Side-chain chemistry of a minibinder against acetoacetate decarboxylase

An exposed stretch of β-sheet poses an awkward chemical problem for a binder. At this site on acetoacetate decarboxylase from Pseudomonadota, hydrophobic side chains and glycines lie among acidic, basic and neutral polar groups. Covering the former tends to strip water from the latter, and a binder must balance the gain against the cost.

Target sequence: MQGRLTKDQFGLTMPVQSAAYVEKPSYWRNADWYTFEYRTDPEAAAAIVPEQLELTDPSHVRLIFADYEWSTGGPYREILQCINVLYGGEEYAYFTQAGVSQSIALMAGREGYGFPKKIGHISFEKHEDLVGMYYERPQGLRVMNGVFRGLSPMEVPESFMLKGLNLRVIQSPDPDEPYSLAELVLGELECRPKFAWLGEGNCHYTGVSDLDPWHQLPVREKIQASWMRLDINLAGASIVQRL

Starting binder sequence: SILDDLDEDDLEFYVRVVERFAEDDDDDDDDDDIKFSEKSLKFLERFLDDEILEYAKEELRKRR

Co-folded model of the target and the binder:
């Protein structure tokens, strides 16, 4: 007996009749972002930023610990490292490393947007007026720690964009071929803050992980640390360059 | 060392964090050890590097 499933019956992604994640757009509500912003070493940044992108001067790295109590893909935690870049004279955030605590976010982010997500262990703990946070991959191998204490309210805009410009790279199943695809992909996070607090805090990379080398963008000068509660909309993505 | 990656403001931040959770030295023993509640000690040990915690404890001993 011949199979009867035809290509025009395929869903969004695999499994083709019961896709692992839902179609864009994606939403987050009442998210918490703890953001540590810093200047890094320009030579270190140049070594890992692809040749199509130009570094800003001065450099601007964001390390974002995110706690998502609700999203269209379910609740999860996230950590992101991104650096400001120029492409065609416009500013974007190039995401260099990412970790997530659940598989729907992993698959959707990697496959649909090129966000460089790995599964890892992201933890938050509030103790009095402090928030402690860390990332491990695997569990027990500490990649970084963060500590934050809010000092004063910040004014926030009604909205701002975090324009992610990512390398979306899918390996070839054929070992003689380099990639099935390699693309620069734009995913714009429309952020709608509810409030933010400027604070004091620090993040520290342990430097012990060979497989998760977040410390390749070292801290040279701290800009600020903040906590933001926000809603996020990610309407979709676009291919801006095929490599 | 991790301490070499931290500037003076960062080190002072960690000293103040540890100081906030240190219990008052209100007994009459001459022990200069910094003491914490069990919950506070677990928090500090979980989220501060061992070198940073020990640095901060030593700085508090000097200030007492």
């Amino acid at each position: 007996m011949q199979g009867r499933l035809t290509k025009d019956q395929f869903g969004l992604t695999m499994p083709v009749q019961s896709a692992a994640y839902v179609e864009k757009p994606s939403y987050w509500r009442n998210a918490d972002w703890y953001t540590f912003e810093y200047r890094t070493d320009p030579e270190a940044a140049a070594a890992i930023v692809p040749e199509q992108l130009e570094l800003t001067d001065p450099s601007h790295v964001r390390l974002i610990f995110a706690d998502y109590e609700w999203s269209t893909g379910g609740p999860y935690r996230e950590i992101l490292q991104c650096i400001n870049v120029l492409y065609g004279g416009e500013e974007y955030a190039y995401f260099t490393q990412a970790g997530v605590s659940q598989s729907i976010a992993l698959m959707a982010g990697r496959e649909g947007y090129g966000f460089p997500k790995k599964i890892g262990h992201i933890s938050f703990e509030k103790h009095e007026d402090l928030v402690g946070m860390y990332y491990e991959r695997p569990q027990g191998l500490r990649v970084m720690n963060g500590v934050f204490r809010g000092l004063s309210p910040m004014e926030v805009p009604e909205s701002f964009m975090l324009k992610g410009l990512n390398l979306r790279v899918i390996q070839s199943p054929d070992p003689d071929e380099p990639y099935s695809l390699a693309e620069l992909v734009l995913g714009e996070l429309e952020c709608r803050p509810k409030f933010a607090w400027l604070g004091e805090g620090n993040c520290h990379y342990t430097g012990v992980s060979d497989l998760d080398p977040w410390h390749q963008l070292p801290v040279r000068e701290k800009i600020q640390a903040s906590w933001m509660r926000l809603d996020i909309n990610l309407a979709g993505a676009s291919i801006v360059q095929r490599l | 060392s991790i301490l070499d990656d931290l500037d003076e403001d960062d080190l002072e931040f960690y000293v103040r964090v540890v100081e906030r959770f240190a219990e008052d030295d209100d007994d009459d023993d001459d022990d200069d050890d910094i003491k914490f509640s069990e919950k506070s000690l677990k928090f500090l040990e979980r989220f501060l590097d061992d070198e940073i915690l020990e640095y901060a404890k030593e700085e508090l001993r000097k200030r007492r």

The binder has 64 residues and meets the target mainly through two helices. Each candidate carries one edit to the binder and is compared with the template, the highest-ranking design up to that point. The structures and binding outcomes described here are computed predictions, with no affinity measurements behind them.

The first candidate changes arginine 46 to leucine, in the second helix, and is predicted to bind more weakly. The arginine forms a salt bridge with the target's Glu125 and hydrogen bonds with Ser123 and Tyr134. Leucine still rests against Tyr134, and a backbone hydrogen bond with Arg142 survives, but an uncharged hydrocarbon cannot supply the polar side-chain contacts. Their loss probably explains the result.

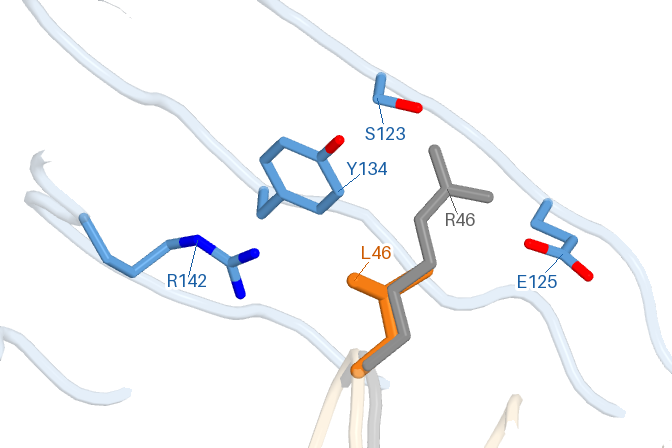
Arginine 46 to leucine near the target's Ser123, Glu125, Tyr134 and Arg142, with the old side chain gray, the new one orange and target residues blue. In every panel, a dashed line is a polar contact in that particular model; the text goes by what most predictions agree on, which may be fewer bonds.

Changing serine 40 to tyrosine, in the same helix, is expected to reduce affinity. The serine forms a hydrogen bond with the target's His127, whereas the tyrosine variant cannot be placed reliably on the target. A large ring may not fit where a small hydroxyl does, although there are no dependable contacts to confirm this.

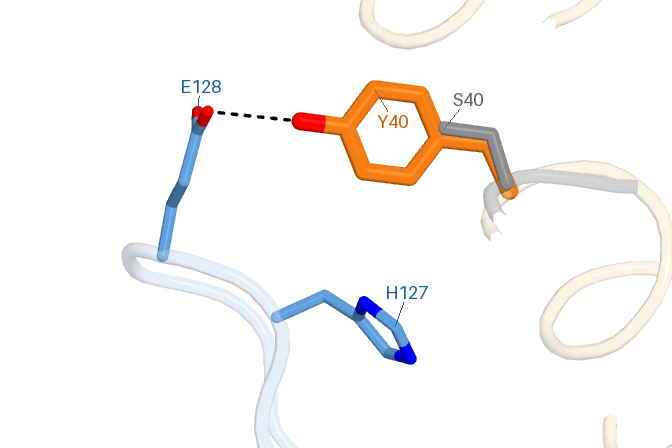
Serine 40 to tyrosine, with the target's His127 and Glu128.

In the first helix, phenylalanine 13 to asparagine is predicted to weaken binding greatly. The phenylalanine covers the target's Val147, Glu200 and Gly201; with asparagine, the arrangement of the complex becomes uncertain. Glycine leaves the face of a strand open to a bulky nonpolar partner, and a short polar amide is presumably a poor substitute.

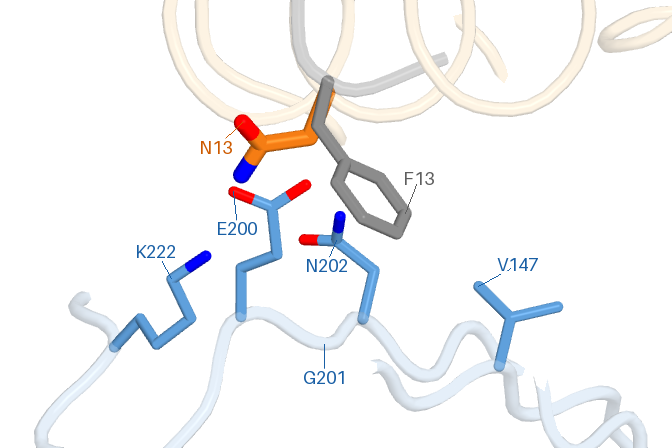
Phenylalanine 13 to asparagine, with the target's Val147, Glu200, Gly201, Asn202 and Lys222.

Further along that helix, the candidate changing phenylalanine 21 to histidine ranks lower. Both rings lie against the target's His127, Glu128 and Leu130, and histidine adds a hydrogen bond to Glu128. Elsewhere, the binder's Asp10 loses its packing against Lys222, and its Arg46 loses the bond to Tyr134. The new bond may not repay the cost of putting a polar ring beside Leu130.

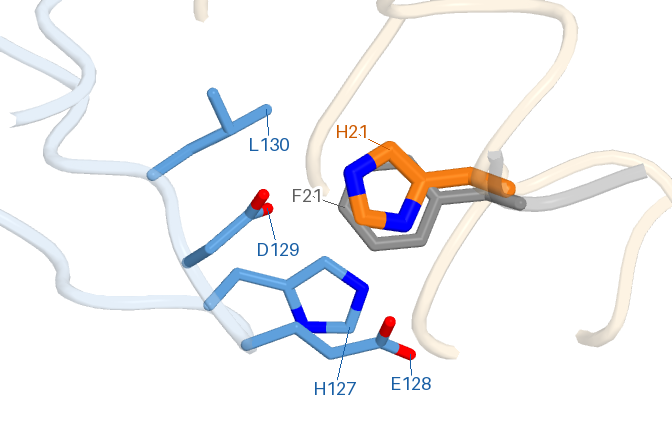
Phenylalanine 21 to histidine, with the target's His127, Glu128, Asp129 and Leu130.

With arginine 46 changed to serine, predicted binding is weaker. Of this position's contacts, only the backbone hydrogen bond with the target's Arg142 remains, and the binder's Asp10 again slips from its packing against Lys222. Serine is polar, but it appears too short to reach the arginine's partners and has no charge to offer Glu125.

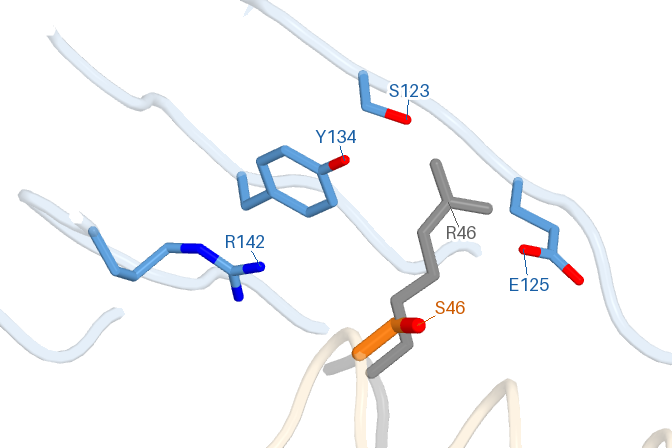
Arginine 46 to serine, with the target's Ser123, Glu125, Tyr134 and Arg142.

Arginine 46 to glutamine is predicted to weaken binding. The longer amide keeps both the packing and the hydrogen bond with the target's Tyr134, but loses Ser123 and Glu125, while the binder's Tyr14 loses its bond to Asn202. All three replacements give up the salt bridge, which suggests that positive charge beside Glu125 is an important part of the arginine's contribution.

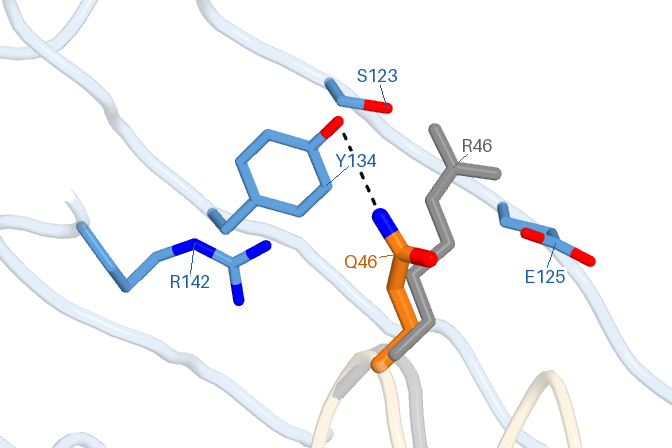
Arginine 46 to glutamine, with the target's Ser123, Glu125, Tyr134 and Arg142.

Changing phenylalanine 43 to histidine, in the second helix, leaves predicted binding essentially unchanged, and the template is retained. Phenylalanine spans the target's Glu125, His127, Leu130 and Gly132, whereas histidine only grazes Glu125. Other contacts rearrange: the binder's Tyr14 trades its hydrogen bond with Asn202 for one with His204, and its Arg20 gains contacts with His127 and Leu130, while Asp10 and Phe21 lose some packing. The gains may offset the losses, but the contacts alone do not settle this.

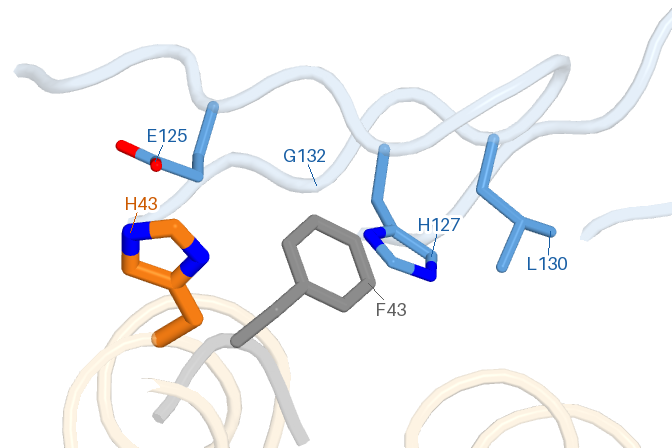
Phenylalanine 43 to histidine, with the target's Glu125, His127, Leu130 and Gly132.

The candidate changing phenylalanine 43 to tyrosine is predicted to bind more weakly. Tyrosine forms a hydrogen bond with the backbone of the target's Glu125 and stays against Glu125 and His127, but leaves Leu130 and Gly132. The binder's Arg46 and Phe47 gain packing, while its Tyr14, Phe21 and Lys39 each give up a contact. Satisfying the hydroxyl may pull the ring out of position and unsettle its neighbours.

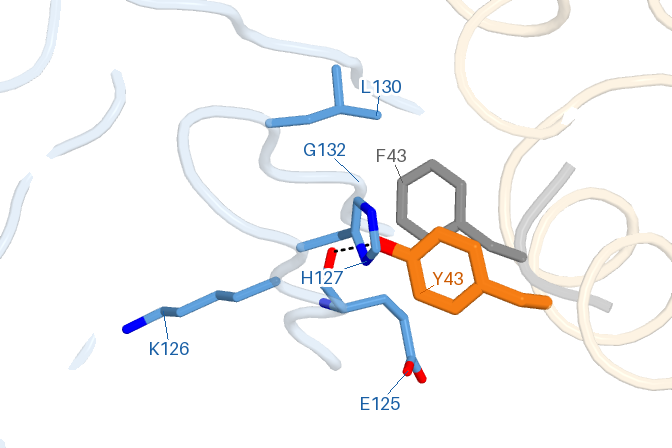
Phenylalanine 43 to tyrosine, with the target's Glu125, Lys126, His127, Leu130 and Gly132.

Phenylalanine 13 to tyrosine is expected to reduce affinity. The new side chain forms a hydrogen bond with the backbone of the target's Val147 and lies over Glu200, Gly201 and Asn202, no longer packing against Val147. The binder's Asp10, Val17 and Arg46 also lose contacts. Accommodating the hydroxyl seems to shift the binder, at a cost greater than the bond is worth.

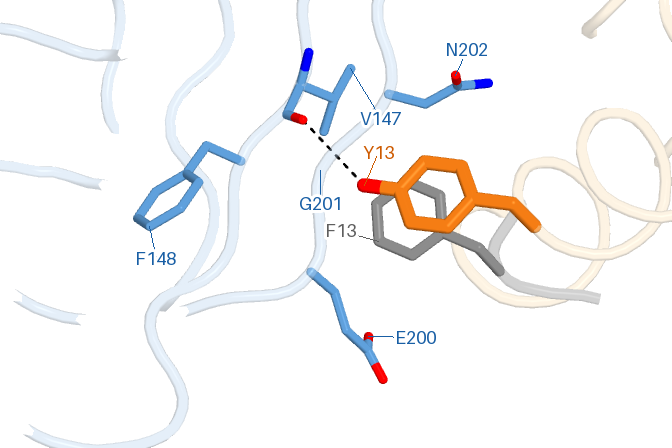
Phenylalanine 13 to tyrosine, with the target's Val147, Phe148, Glu200, Gly201 and Asn202.

Changing valine 17 to alanine, in the first helix, makes little difference to predicted binding and is not adopted. Valine sits against the target's Leu130, which alanine scarcely reaches. The binder also loses the Arg20 salt bridge with Glu128, the Asp10 packing against Lys222 and the Arg46 bond to Tyr134. These contacts seem individually dispensable, though it is unclear why their combined loss costs so little.

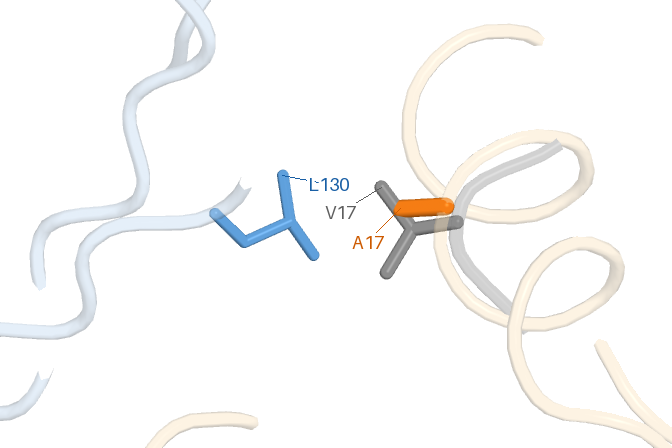
Valine 17 to alanine, with the target's Leu130.

In the second helix, phenylalanine 47 to tyrosine is predicted to strengthen binding. The ring keeps its place against the target's Glu125, Gly132, Met133 and Tyr134, and the hydroxyl adds hydrogen bonds to Ser123 and Glu125. The binder's Arg46 gives up its bonds to Ser123 and Tyr134 but retains its salt bridge. Unlike those at positions 13 and 43, this hydroxyl finds partners without sacrificing any of the ring's packing, which is the likely reason it helps. This candidate becomes the template.

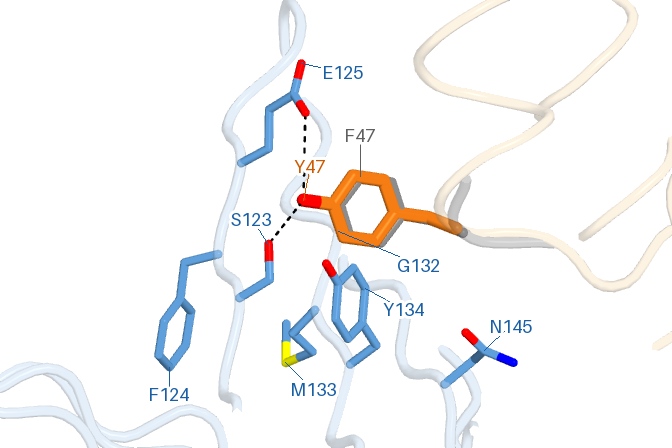
Phenylalanine 47 to tyrosine, with the target's Ser123, Phe124, Glu125, Gly132, Met133, Tyr134 and Asn145.

When tyrosine 14 is changed to arginine, in the first helix, predicted binding is much weaker. Tyrosine both lies against the target's Asn202 and forms a hydrogen bond with it, while arginine makes only glancing contact with Asn202 and His204. A flexible, charged side chain that finds no salt bridge is probably a poor exchange for a well-seated ring.

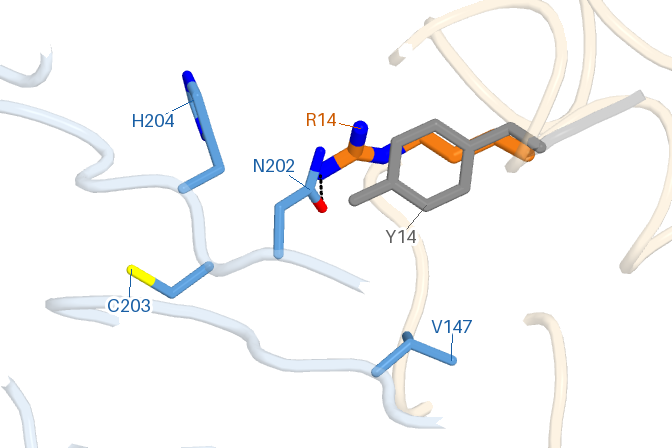
Tyrosine 14 to arginine, with the target's Val147, Asn202, Cys203 and His204.

The candidate changing phenylalanine 21 to leucine is predicted to bind more tightly. Leucine keeps the contacts with the target's His127, Glu128 and Leu130. In addition, the binder's Phe13 now reaches Asn202 and its Phe43 reaches Val131. A smaller side chain that, unlike histidine, remains nonpolar may let both helices settle more closely against the sheet. The edit joins Tyr47 in the template.

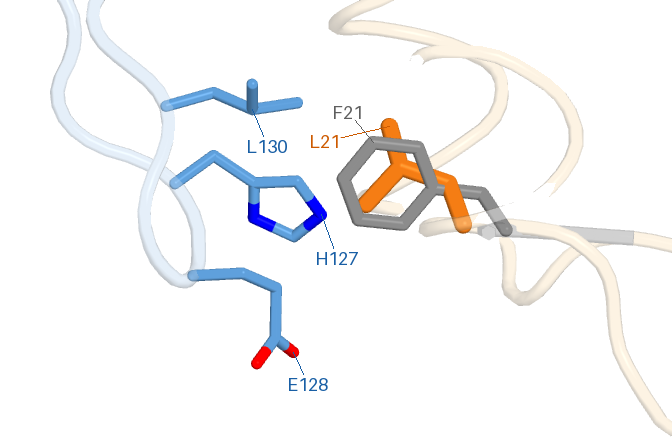
Phenylalanine 21 to leucine, with the target's His127, Glu128 and Leu130.

Tyrosine 14 to leucine is predicted to weaken binding. Leucine preserves the packing against the target's Asn202 but cannot form the hydrogen bond, and the binder's Arg20 and Phe43 lose packing against Asp129 and Val131, respectively. Taken with the arginine variant, this suggests that the position benefits from both close packing and a polar contact.

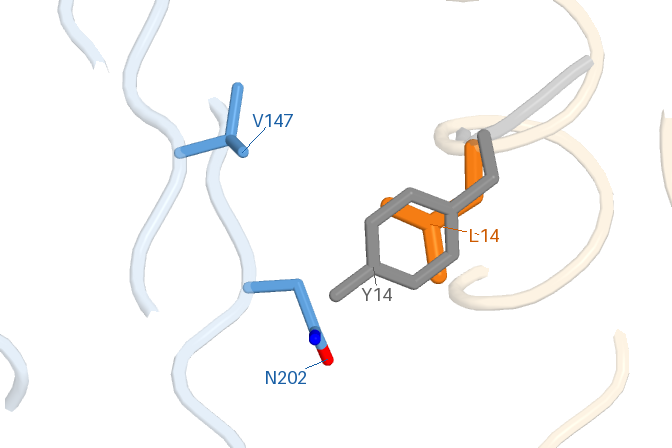
Tyrosine 14 to leucine, with the target's Val147 and Asn202.

With phenylalanine 13 changed to leucine, predicted binding is comparable to the template's, so phenylalanine stays. Leucine no longer reaches the target's Val147 but still covers Glu200, Gly201 and Asn202. Since asparagine and tyrosine both rank lower, nonpolar bulk appears to matter more here than aromaticity or the Val147 contact itself.

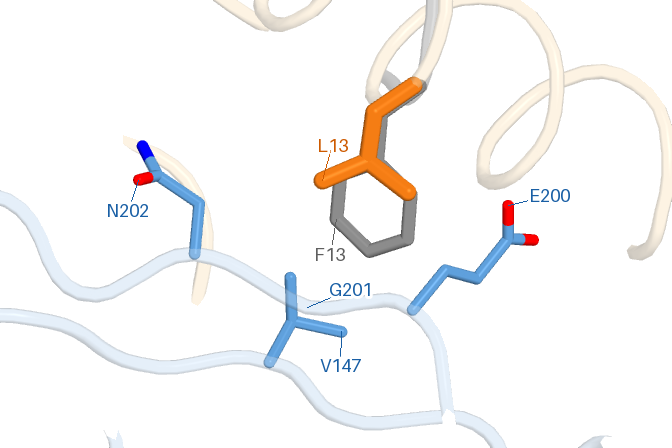
Phenylalanine 13 to leucine, with the target's Val147, Glu200, Gly201 and Asn202.

Changing phenylalanine 43 to leucine is expected to reduce affinity sharply. In the template, the ring spreads across the target's Glu125, His127, Leu130, Val131 and Gly132; with leucine, no trustworthy binding arrangement emerges. Hydrophobicity alone is apparently insufficient. Given the earlier tolerance of histidine but not tyrosine, a flat ring no larger than phenylalanine's may be what fits.

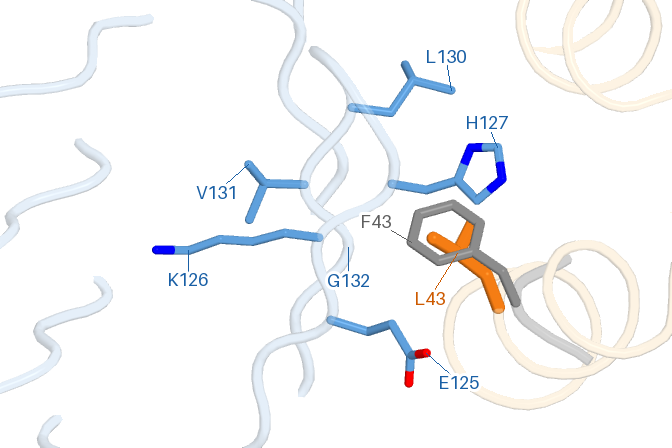
Phenylalanine 43 to leucine, with the target's Glu125, Lys126, His127, Leu130, Val131 and Gly132.

Aspartate 10 to glutamate, in the first helix, has no clear effect on predicted affinity and is not carried forward. The longer acid keeps the salt bridge with the target's Lys222, adds packing against Lys222 and Asn202, and forms a hydrogen bond with Asn202, while the binder's Leu6 meets His204. The extra contacts bring no evident benefit, perhaps because they are offset by the cost of ordering a more flexible side chain.

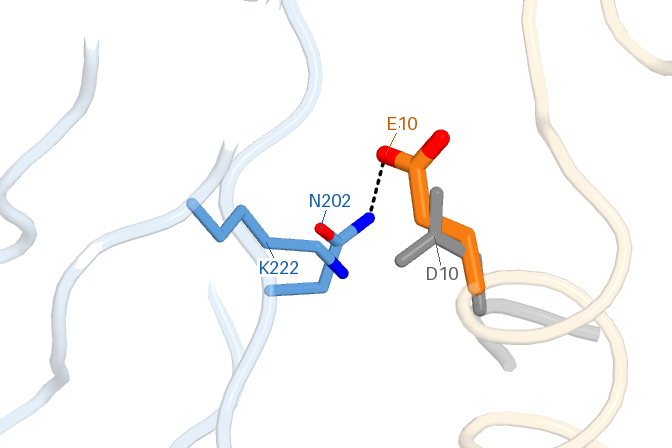
Aspartate 10 to glutamate, with the target's Asn202 and Lys222.

The best design overall combines phenylalanine 47 to tyrosine with phenylalanine 21 to leucine. It is predicted to bind much more tightly than the starting design, and its interface is modelled with confidence.

Final binder sequence: SILDDLDEDDLEFYVRVVERLAEDDDDDDDDDDIKFSEKSLKFLERYLDDEILEYAKEELRKRR

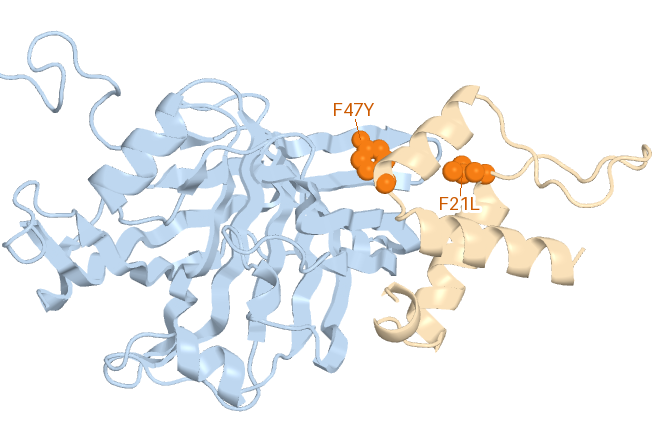
The final complex, with the target pale blue, the binder pale orange and the side chains that differ from the start shown as orange spheres.

Against this target, the predictions favor a well-fitted nonpolar core with polar groups that leave its packing intact. On the binder's first helix, position 13 needs a large nonpolar side chain, phenylalanine or leucine, over the target's Gly201. Position 14 prefers tyrosine against Asn202, and position 21 prefers leucine beside Leu130. Position 17 tolerates alanine, and either acid at position 10 can pair with Lys222.

On the second helix, the predictions favor phenylalanine at position 43, with histidine tolerated, and tyrosine at position 47, where the hydroxyl reaches the target's Ser123 and Glu125. They also favor arginine at position 46, paired with Glu125, and, less certainly, a small serine at position 40 beside His127. The choices they disfavor are polar side chains at positions 13 and 21, arginine or leucine at 14, tyrosine at 40, leucine or tyrosine at 43, and loss of the charge at 46. In these models, an added hydrogen bond helps only when the surrounding packing survives.